# Fitting a minibinder to a dienelactone hydrolase domain

A binding site that mixes oily side chains, exposed backbone and charges of both signs poses an awkward problem: a binder must cover the nonpolar surface without stranding polar groups away from water. Here, a 70-residue minibinder faced such a site on a dienelactone hydrolase domain-containing protein from a flowering plant (Magnoliopsida). All structures and binding outcomes below were predicted by computer, and none was measured.

Target sequence: MLSSQCFENPPSKSTAASGGGSVQEIGGLTAYINGPPDSKIAILCIHDVFGFETPNLRKLADKAAAAGYFVVVPDFFYGDPYDPSNPHFDREAWFSKHNTVKGFEDAKAVIAALKSKGISAIGATGYCWGGMVSVKLAGTDEIKAAVVSHPGPITEDEINEIKAPTAILGAEFDSIFPAEKLKQFEQMLSTKYEVDSMVKVFPGVEHGWTMRYNYEDESAVKSAQEAHDDMFNWFIKYVK

Starting binder: MKLKDSTVDYFQQDIFFFLLTVADGFNPDFDPARASPEEAREILEEFGRKKFGDTEEGKQFIEFVREWFS

The predicted pose of the binder on its target:
């Protein structure tokens, strides 16, 4: 899962994207941004453990910008993404430093900064680690909608606290988040008559398929794009 | 059984930590992308016993893993 993707997604300190985005400070975090500066609607992209510089995330951000959203991809890891190539990398220390509770607080600071700039509606889209942060945000009044893709573990309490429209996009083959757990959460969400939700299991894909796909594999690209399209359809409906 | 919010986040992070370690080749017999939920549960229980031993924290970790995959 992780080792083959490392060669396709190298970090870059010079992140001025060829797609027209730039890197700025927003809400105390370094962030990649793109899209119309006068937009009232934004998408907050919450990255996986590999950080905010991965190319497939940037491509999706640029696509959202072209669709008219102000798009923000904050660096939740402060230049310190998960680094499997380092044989001395201390995973436990890294996860303690880069936990989702801290990510949730940092996300709220970014959202506050976006609202102070005139943004009135924000959708959050999160991937793996970022999916866990996005679920926490969905339990607040901070966002209009959440899209949660192949998340890490989410608690029943977090599901019960959801009050923003939330789509959960999961993989058929995911040891971290089994399809049976997704069905359980779908049932719980269905009892929340005041909150729209969608839980979808994608056949033939694995954890991370939306972000860590080989661009030369047409089937993998198509499968990732189907999830990206579901995200856009969700935000068209609720981020207004 | 409900855990404190910080305890829940710790157990969530431990599951990620274990699976990321396996995915980086720490355990070549386990592939988190291909493993069944039962295989993942068994390996996480083994991880929990090795990390926490016979402690109250270890018992809570094992209970969380079993509930997650139940």
């Amino acid at each position: 899962m992780l080792s083959s993707q490392c060669f396709e997604n190298p970090p870059s300190k010079s992140t001025a994207a060829s797609g027209g985005g730039s890197v700025q400070e927003i809400g105390g975090l370094t962030a990649y941004i793109n899209g119309p500066p006068d937009s009232k609607i934004a998408i907050l992209c919450i990255h996986d453990v590999f950080g905010f510089e991965t190319p497939n995330l940037r491509k999706l951000a640029d696509k959202a910008a072209a669709a008219g959203y102000f798009v923000v991809v904050p660096d939740f890891f402060y230049g310190d993404p998960y680094d499997p190539s380092n044989p001395h990398f201390d995973r436990e220390a890294w996860f303690s430093k880069h936990n989702t509770v801290k990510g949730f607080e940092d996300a709220k600071a970014v959202i506050a900064a976006l609202k102070s700039k005139g943004i009135s509606a924000i959708g959050a889209t999160g991937y793996c680690w970022g999916g866990m942060v996005s679920v926490k945000l969905a339990g607040t009044d901070e966002i209009k909608a959440a899209v949660v893709s192949h998340p890490g573990p989410i608690t029943e309490d977090e599901i019960n606290e959801i009050k923003a429209p939330t789509a959960i996009l999961g993989a058929e083959f995911d040891s971290i988040f089994p399809a049976e757990k997704l069905k359980q959460f779908e049932q719980m969400l269905s009892t929340k008559y005041e909150v729209d939700s969608m839980v979808k299991v994608f056949p033939g894909v694995e954890h991370g398929w939306t972000m860590r796909y080989n661009y030369e594999d047409e089937s993998a690209v198509k499968s990732a794009q189907e999830a990206h399209d579901d995200m856009f359809n969700w935000f068209i409906k609720y981020v207004k | 059984m409900k855990l404190k919010d910080s305890t829940v986040d710790y157990f969530q992070q431990d599951i990620f930590f274990f699976l990321l370690t396996v995915a980086d080749g720490f355990n070549p017999d386990f592939d988190p992308a291909r493993a069944s939920p039962e295989e993942a549960r068994e390996i996480l229980e083994e991880f929990g016993r090795k990390k926490f031993g016979d402690t109250e924290e270890g018992k809570q970790f094992i209970e969380f893993v079993r509930e997650w995959f139940s």

Each variant was made from, and compared with, the best design so far. Only improvements were carried forward.

## 1. Trp68 to Tyr

Trp68, in the binder's third helix, lay against target Pro153, Ile154, Phe177, Lys181 and Phe185 and hydrogen-bonded to the Ile176 backbone. With Tyr, computed binding went up, and the replacement was kept. The smaller ring covered less of the target but bonded to its Ile154 backbone, possibly a better polar match.

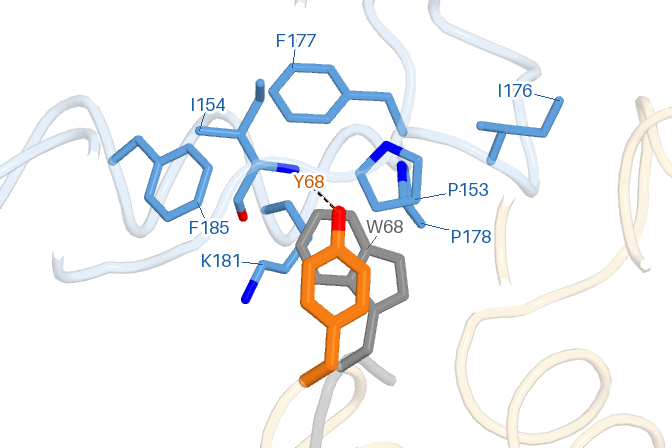
Binder Trp68 (gray) to Tyr (orange), with target residues including Pro153, Ile154 and Ile176 in blue. Throughout, dashed lines are the polar contacts of just the one model drawn; the text follows the consensus of the predictions, so the two can differ.

## 2. Lys51 to Met

Lys51, in the second helix, only grazed target Glu92. Met made a poorer predicted binder. It found no lasting contact and the binder shifted, suggesting that even a loose attraction between opposite charges had helped to position it.

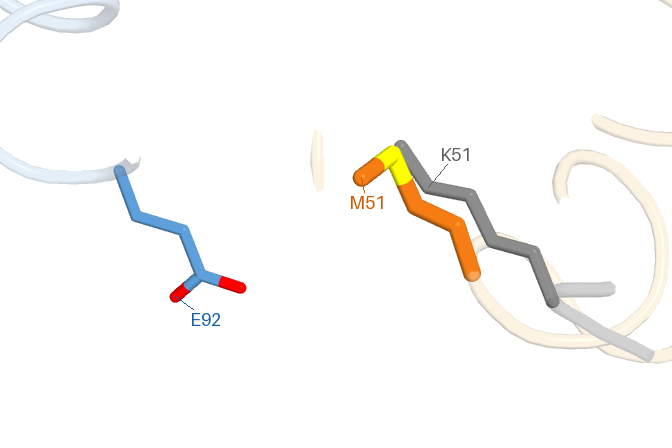
Lys51 to Met, beside target Glu92.

## 3. Asp5 to Lys

Asp5, early in the first helix, had no regular partner on the target. Computed binding rose sharply with Lys, which was carried forward. The new charge sat near target Lys136, where repulsion would be expected. Binder Gln12 and Tyr68 gained contact with target Met132 and Ile154, respectively, but the contacts did not readily explain so large a gain.

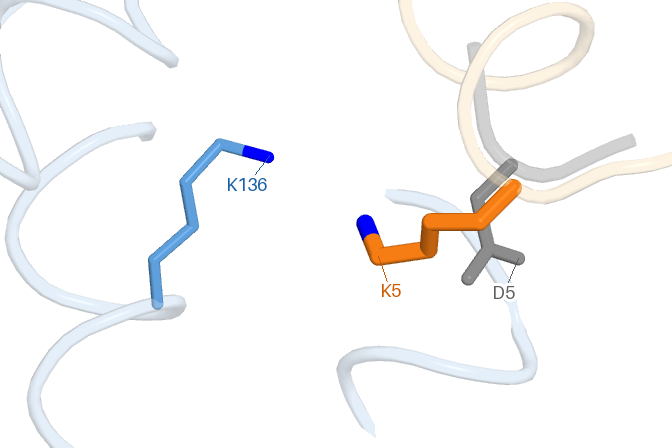
Asp5 to Lys, near target Lys136.

## 4. Phe16 to Leu

From the first helix, Phe16 reached into a largely nonpolar target pocket that included Phe95, Trp129, Met132, Pro153 and Ile176. Leu was predicted to be severely damaging. It touched only Pro153 and the binder moved, probably because the smaller side chain filled the pocket poorly in this design.

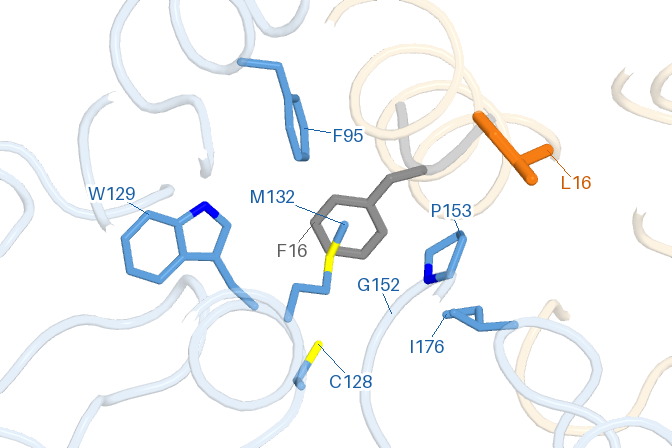
Phe16 to Leu, among target Phe95, Trp129, Pro153 and Ile176.

## 5. Leu20 to Tyr

One helical turn along, Leu20 nestled against target Phe7, Val49, Tyr82 and Phe95. By the model, the Tyr variant was far less likely to bind. It could not be placed reliably on the target; perhaps the longer, hydroxyl-tipped side chain did not fit this oily patch.

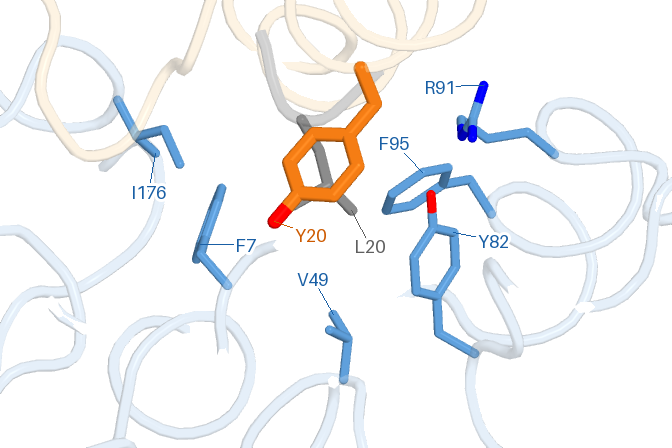
Leu20 to Tyr, with target Phe7, Val49, Tyr82 and Phe95.

## 6. Gln13 to Asn

Gln13, in the first helix, touched target Asn99 and hydrogen-bonded to Thr100. Shortening it to Asn lowered computed binding. Asn kept both contacts and added a bond to the Thr100 backbone, but binder Lys51 lost a salt bridge to target Glu92. The shorter reach may have compromised the fit elsewhere.

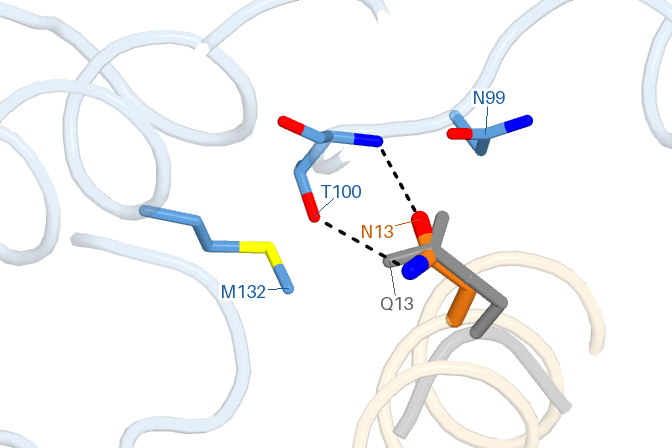
Gln13 to Asn, with target Asn99, Thr100 and Met132.

## 7. Phe26 to Tyr

Phe26, late in the first helix, rested on target Arg91. Tyr was predicted to be tolerated, with no gain. Its ring made the same contact, and the hydroxyl apparently added nothing.

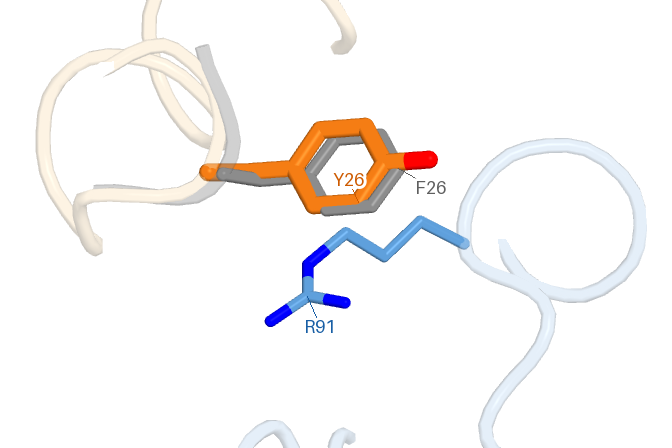
Phe26 to Tyr, beside target Arg91.

## 8. Asp14 to Leu, Phe16 to Leu and Gly25 to Glu

Of these first-helix residues, Asp14 and Gly25 made no consistent target contact, while Phe16 occupied the pocket. The three replacements together gave a much better predicted binder, and all were kept.

Leu14 brushed target Glu92, Leu16 met target Phe95, Trp129 and Ile176, and Glu25 formed a salt bridge with target Arg91. Binder Gln13 also switched its hydrogen bonding to the backbone of target Phe95 and His98. Removing an acid near Glu92 and adding one near Arg91 plausibly improved the charge match. No single replacement could be credited, however, and Leu16 alone had been predicted to do serious damage.

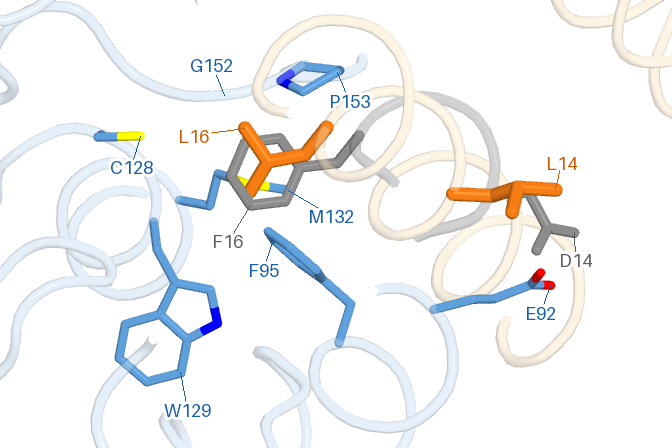
Phe16 to Leu and Asp14 to Leu, with target Glu92, Phe95 and Trp129.

## 9. Phe69 to Leu

Phe69, in the third helix, leaned on target Pro178. Computed binding held about level with Leu. It reached the same proline, so this contact seemed not to need an aromatic ring.

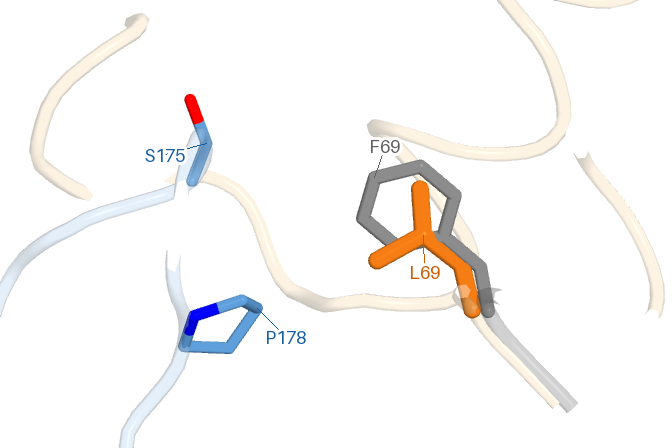
Phe69 to Leu, near target Ser175 and Pro178.

## 10. Tyr68 to Gln

Tyr68 lay against target Pro153, Ile154 and Lys181 and bonded to the Ile154 backbone. The Gln variant was about as likely to bind, by the model, so Tyr stayed. Gln gave up the packing but preserved the hydrogen bonds, suggesting that polar fit mattered more here than bulk.

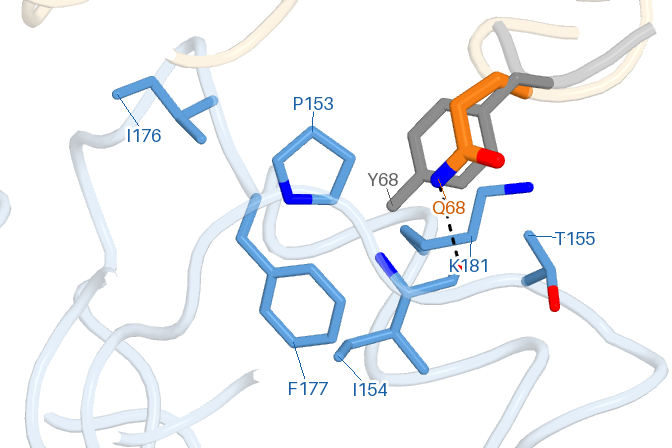
Tyr68 to Gln, with target Pro153, Ile154 and Lys181.

## 11. Asp24 to Thr

Asp24, in the first helix, made only glancing contact with target Met1 and Ser3. With Thr, computed binding fell steeply. No dependable arrangement of the complex emerged, and the old contacts were too slight to explain the loss.

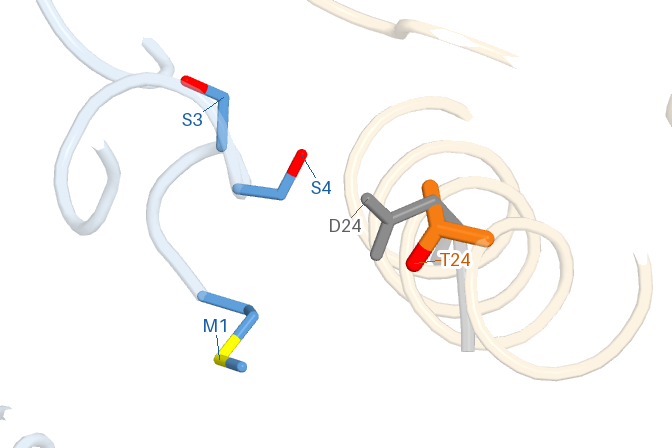
Asp24 to Thr, near target Met1, Ser3 and Ser4.

## 12. Pro37 to Val

Pro37, in the second helix, sat against target Pro178 and Glu180. Val was predicted to be neutral. It touched both residues, as might be expected of another compact, nonpolar side chain.

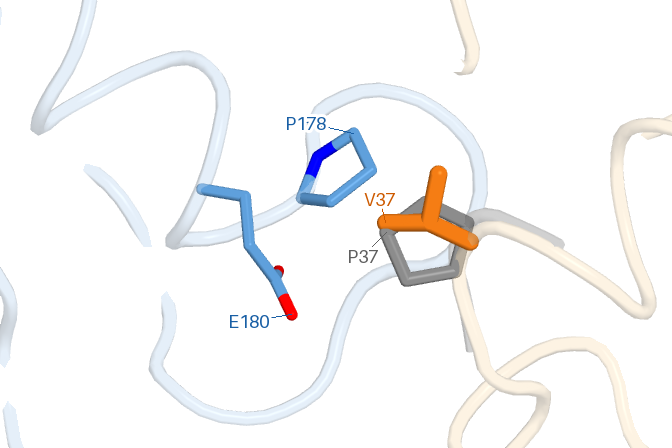
Pro37 to Val, beside target Pro178 and Glu180.

## 13. Tyr68 to Trp

This replacement restored the starting residue in place of the Tyr that bonded to the target's Ile154 backbone. The result was a poorer predicted binder. Trp covered more of the target, including Phe177 and Phe185, and bonded to the Ile176 backbone instead. As in variant 1, the larger ring seemed to suit this spot less well despite its extra contacts.

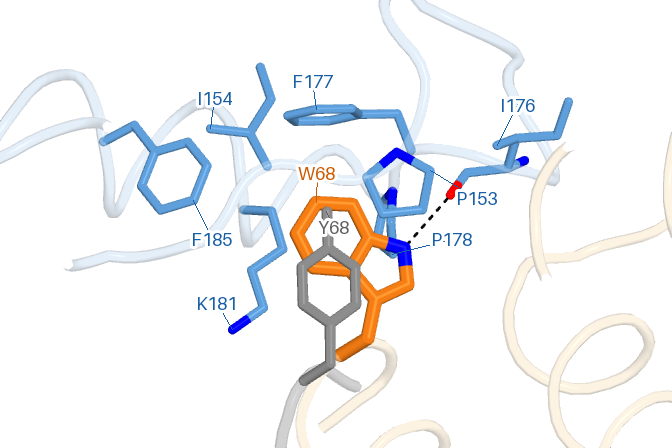
Tyr68 to Trp, with target Ile154, Ile176, Phe177 and Phe185.

## 14. Phe30 to Gly

Phe30, in the loop after the first helix, lightly touched target Ser175. Gly was predicted to be highly damaging. It made no stable contact, and the salt bridge from binder Glu25 to target Arg91 disappeared. The ring may have braced the binder's own structure in a way that flexible Gly could not.

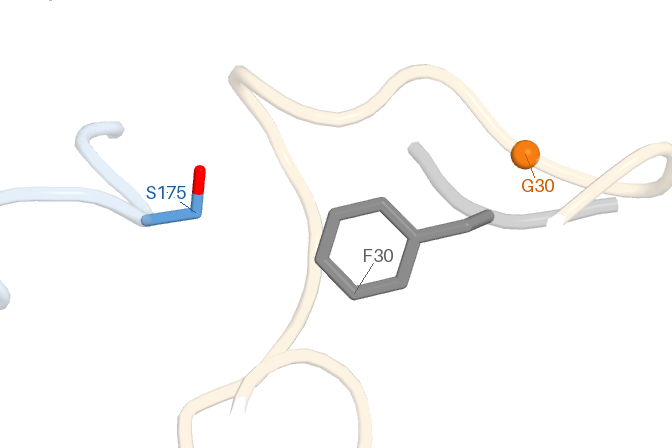
Phe30 to Gly, near target Ser175.

## 15. Asp9 to Ser

Asp9, in the first helix, touched target Val101 and paired with target Lys136, but also lay near the target's acidic Glu158. Ser left computed binding essentially unchanged. It only skimmed target Thr100 and Val101, and losing an attraction and a repulsion together may have evened out.

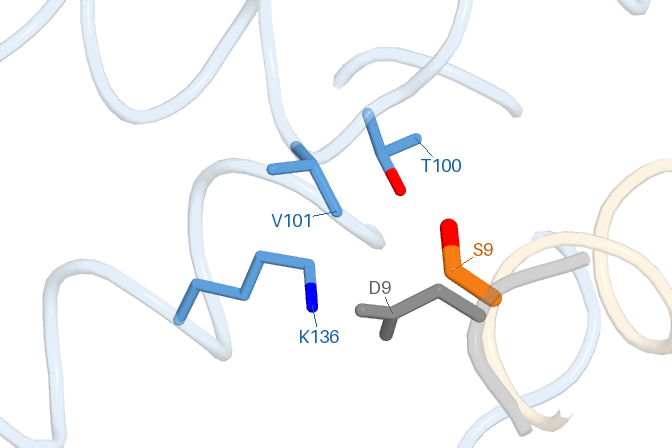
Asp9 to Ser, with target Thr100, Val101 and Lys136.

## What this target wants from a binder

Variant 8 was the best overall, a far better predicted binder than the start, with a confidently modelled interface. It carried Asp5 to Lys, Asp14 to Leu, Phe16 to Leu, Gly25 to Glu and Trp68 to Tyr.

Final binder: MKLKKSTVDYFQQLILFFLLTVADEFNPDFDPARASPEEAREILEEFGRKKFGDTEEGKQFIEFVREYFS

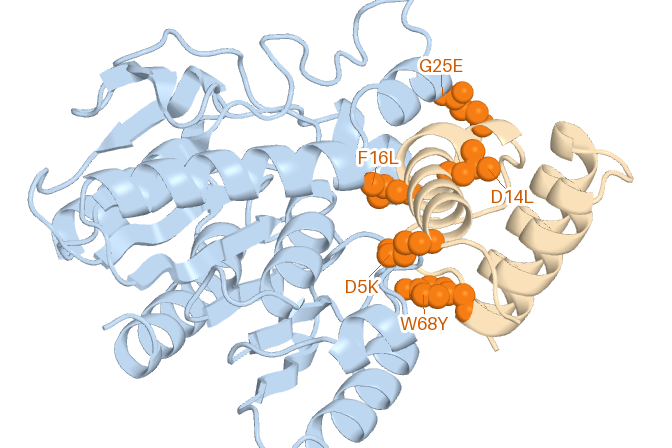
The final complex, with the target pale blue, the binder pale orange and side chains that differ from the start as orange spheres.

The predictions favored a first helix presenting nonpolar side chains at binder positions 15, 16, 17, 19 and 20 to the patch around target Phe95, Trp129, Pro153 and Ile176. Polar residues framed this core: Gln12 and Gln13 bonded to the target backbone, while Glu25 and Lys51 paired with target Arg91 and Glu92. Lys was strongly preferred to Asp at binder position 5. At position 68, Tyr or Gln suited the target's Ile154 backbone, although variants 9 and 15 lost that hydrogen bond without a predicted cost. Binder positions 9, 26, 37 and 69 accepted modest changes.

The predictions argued against Tyr at binder position 20, Asn at 13, Met at 51, Trp at 68, and Leu at 16 without its companion replacements. They also favored keeping the binder's Asp24 and Phe30, even though both scarcely touched the target.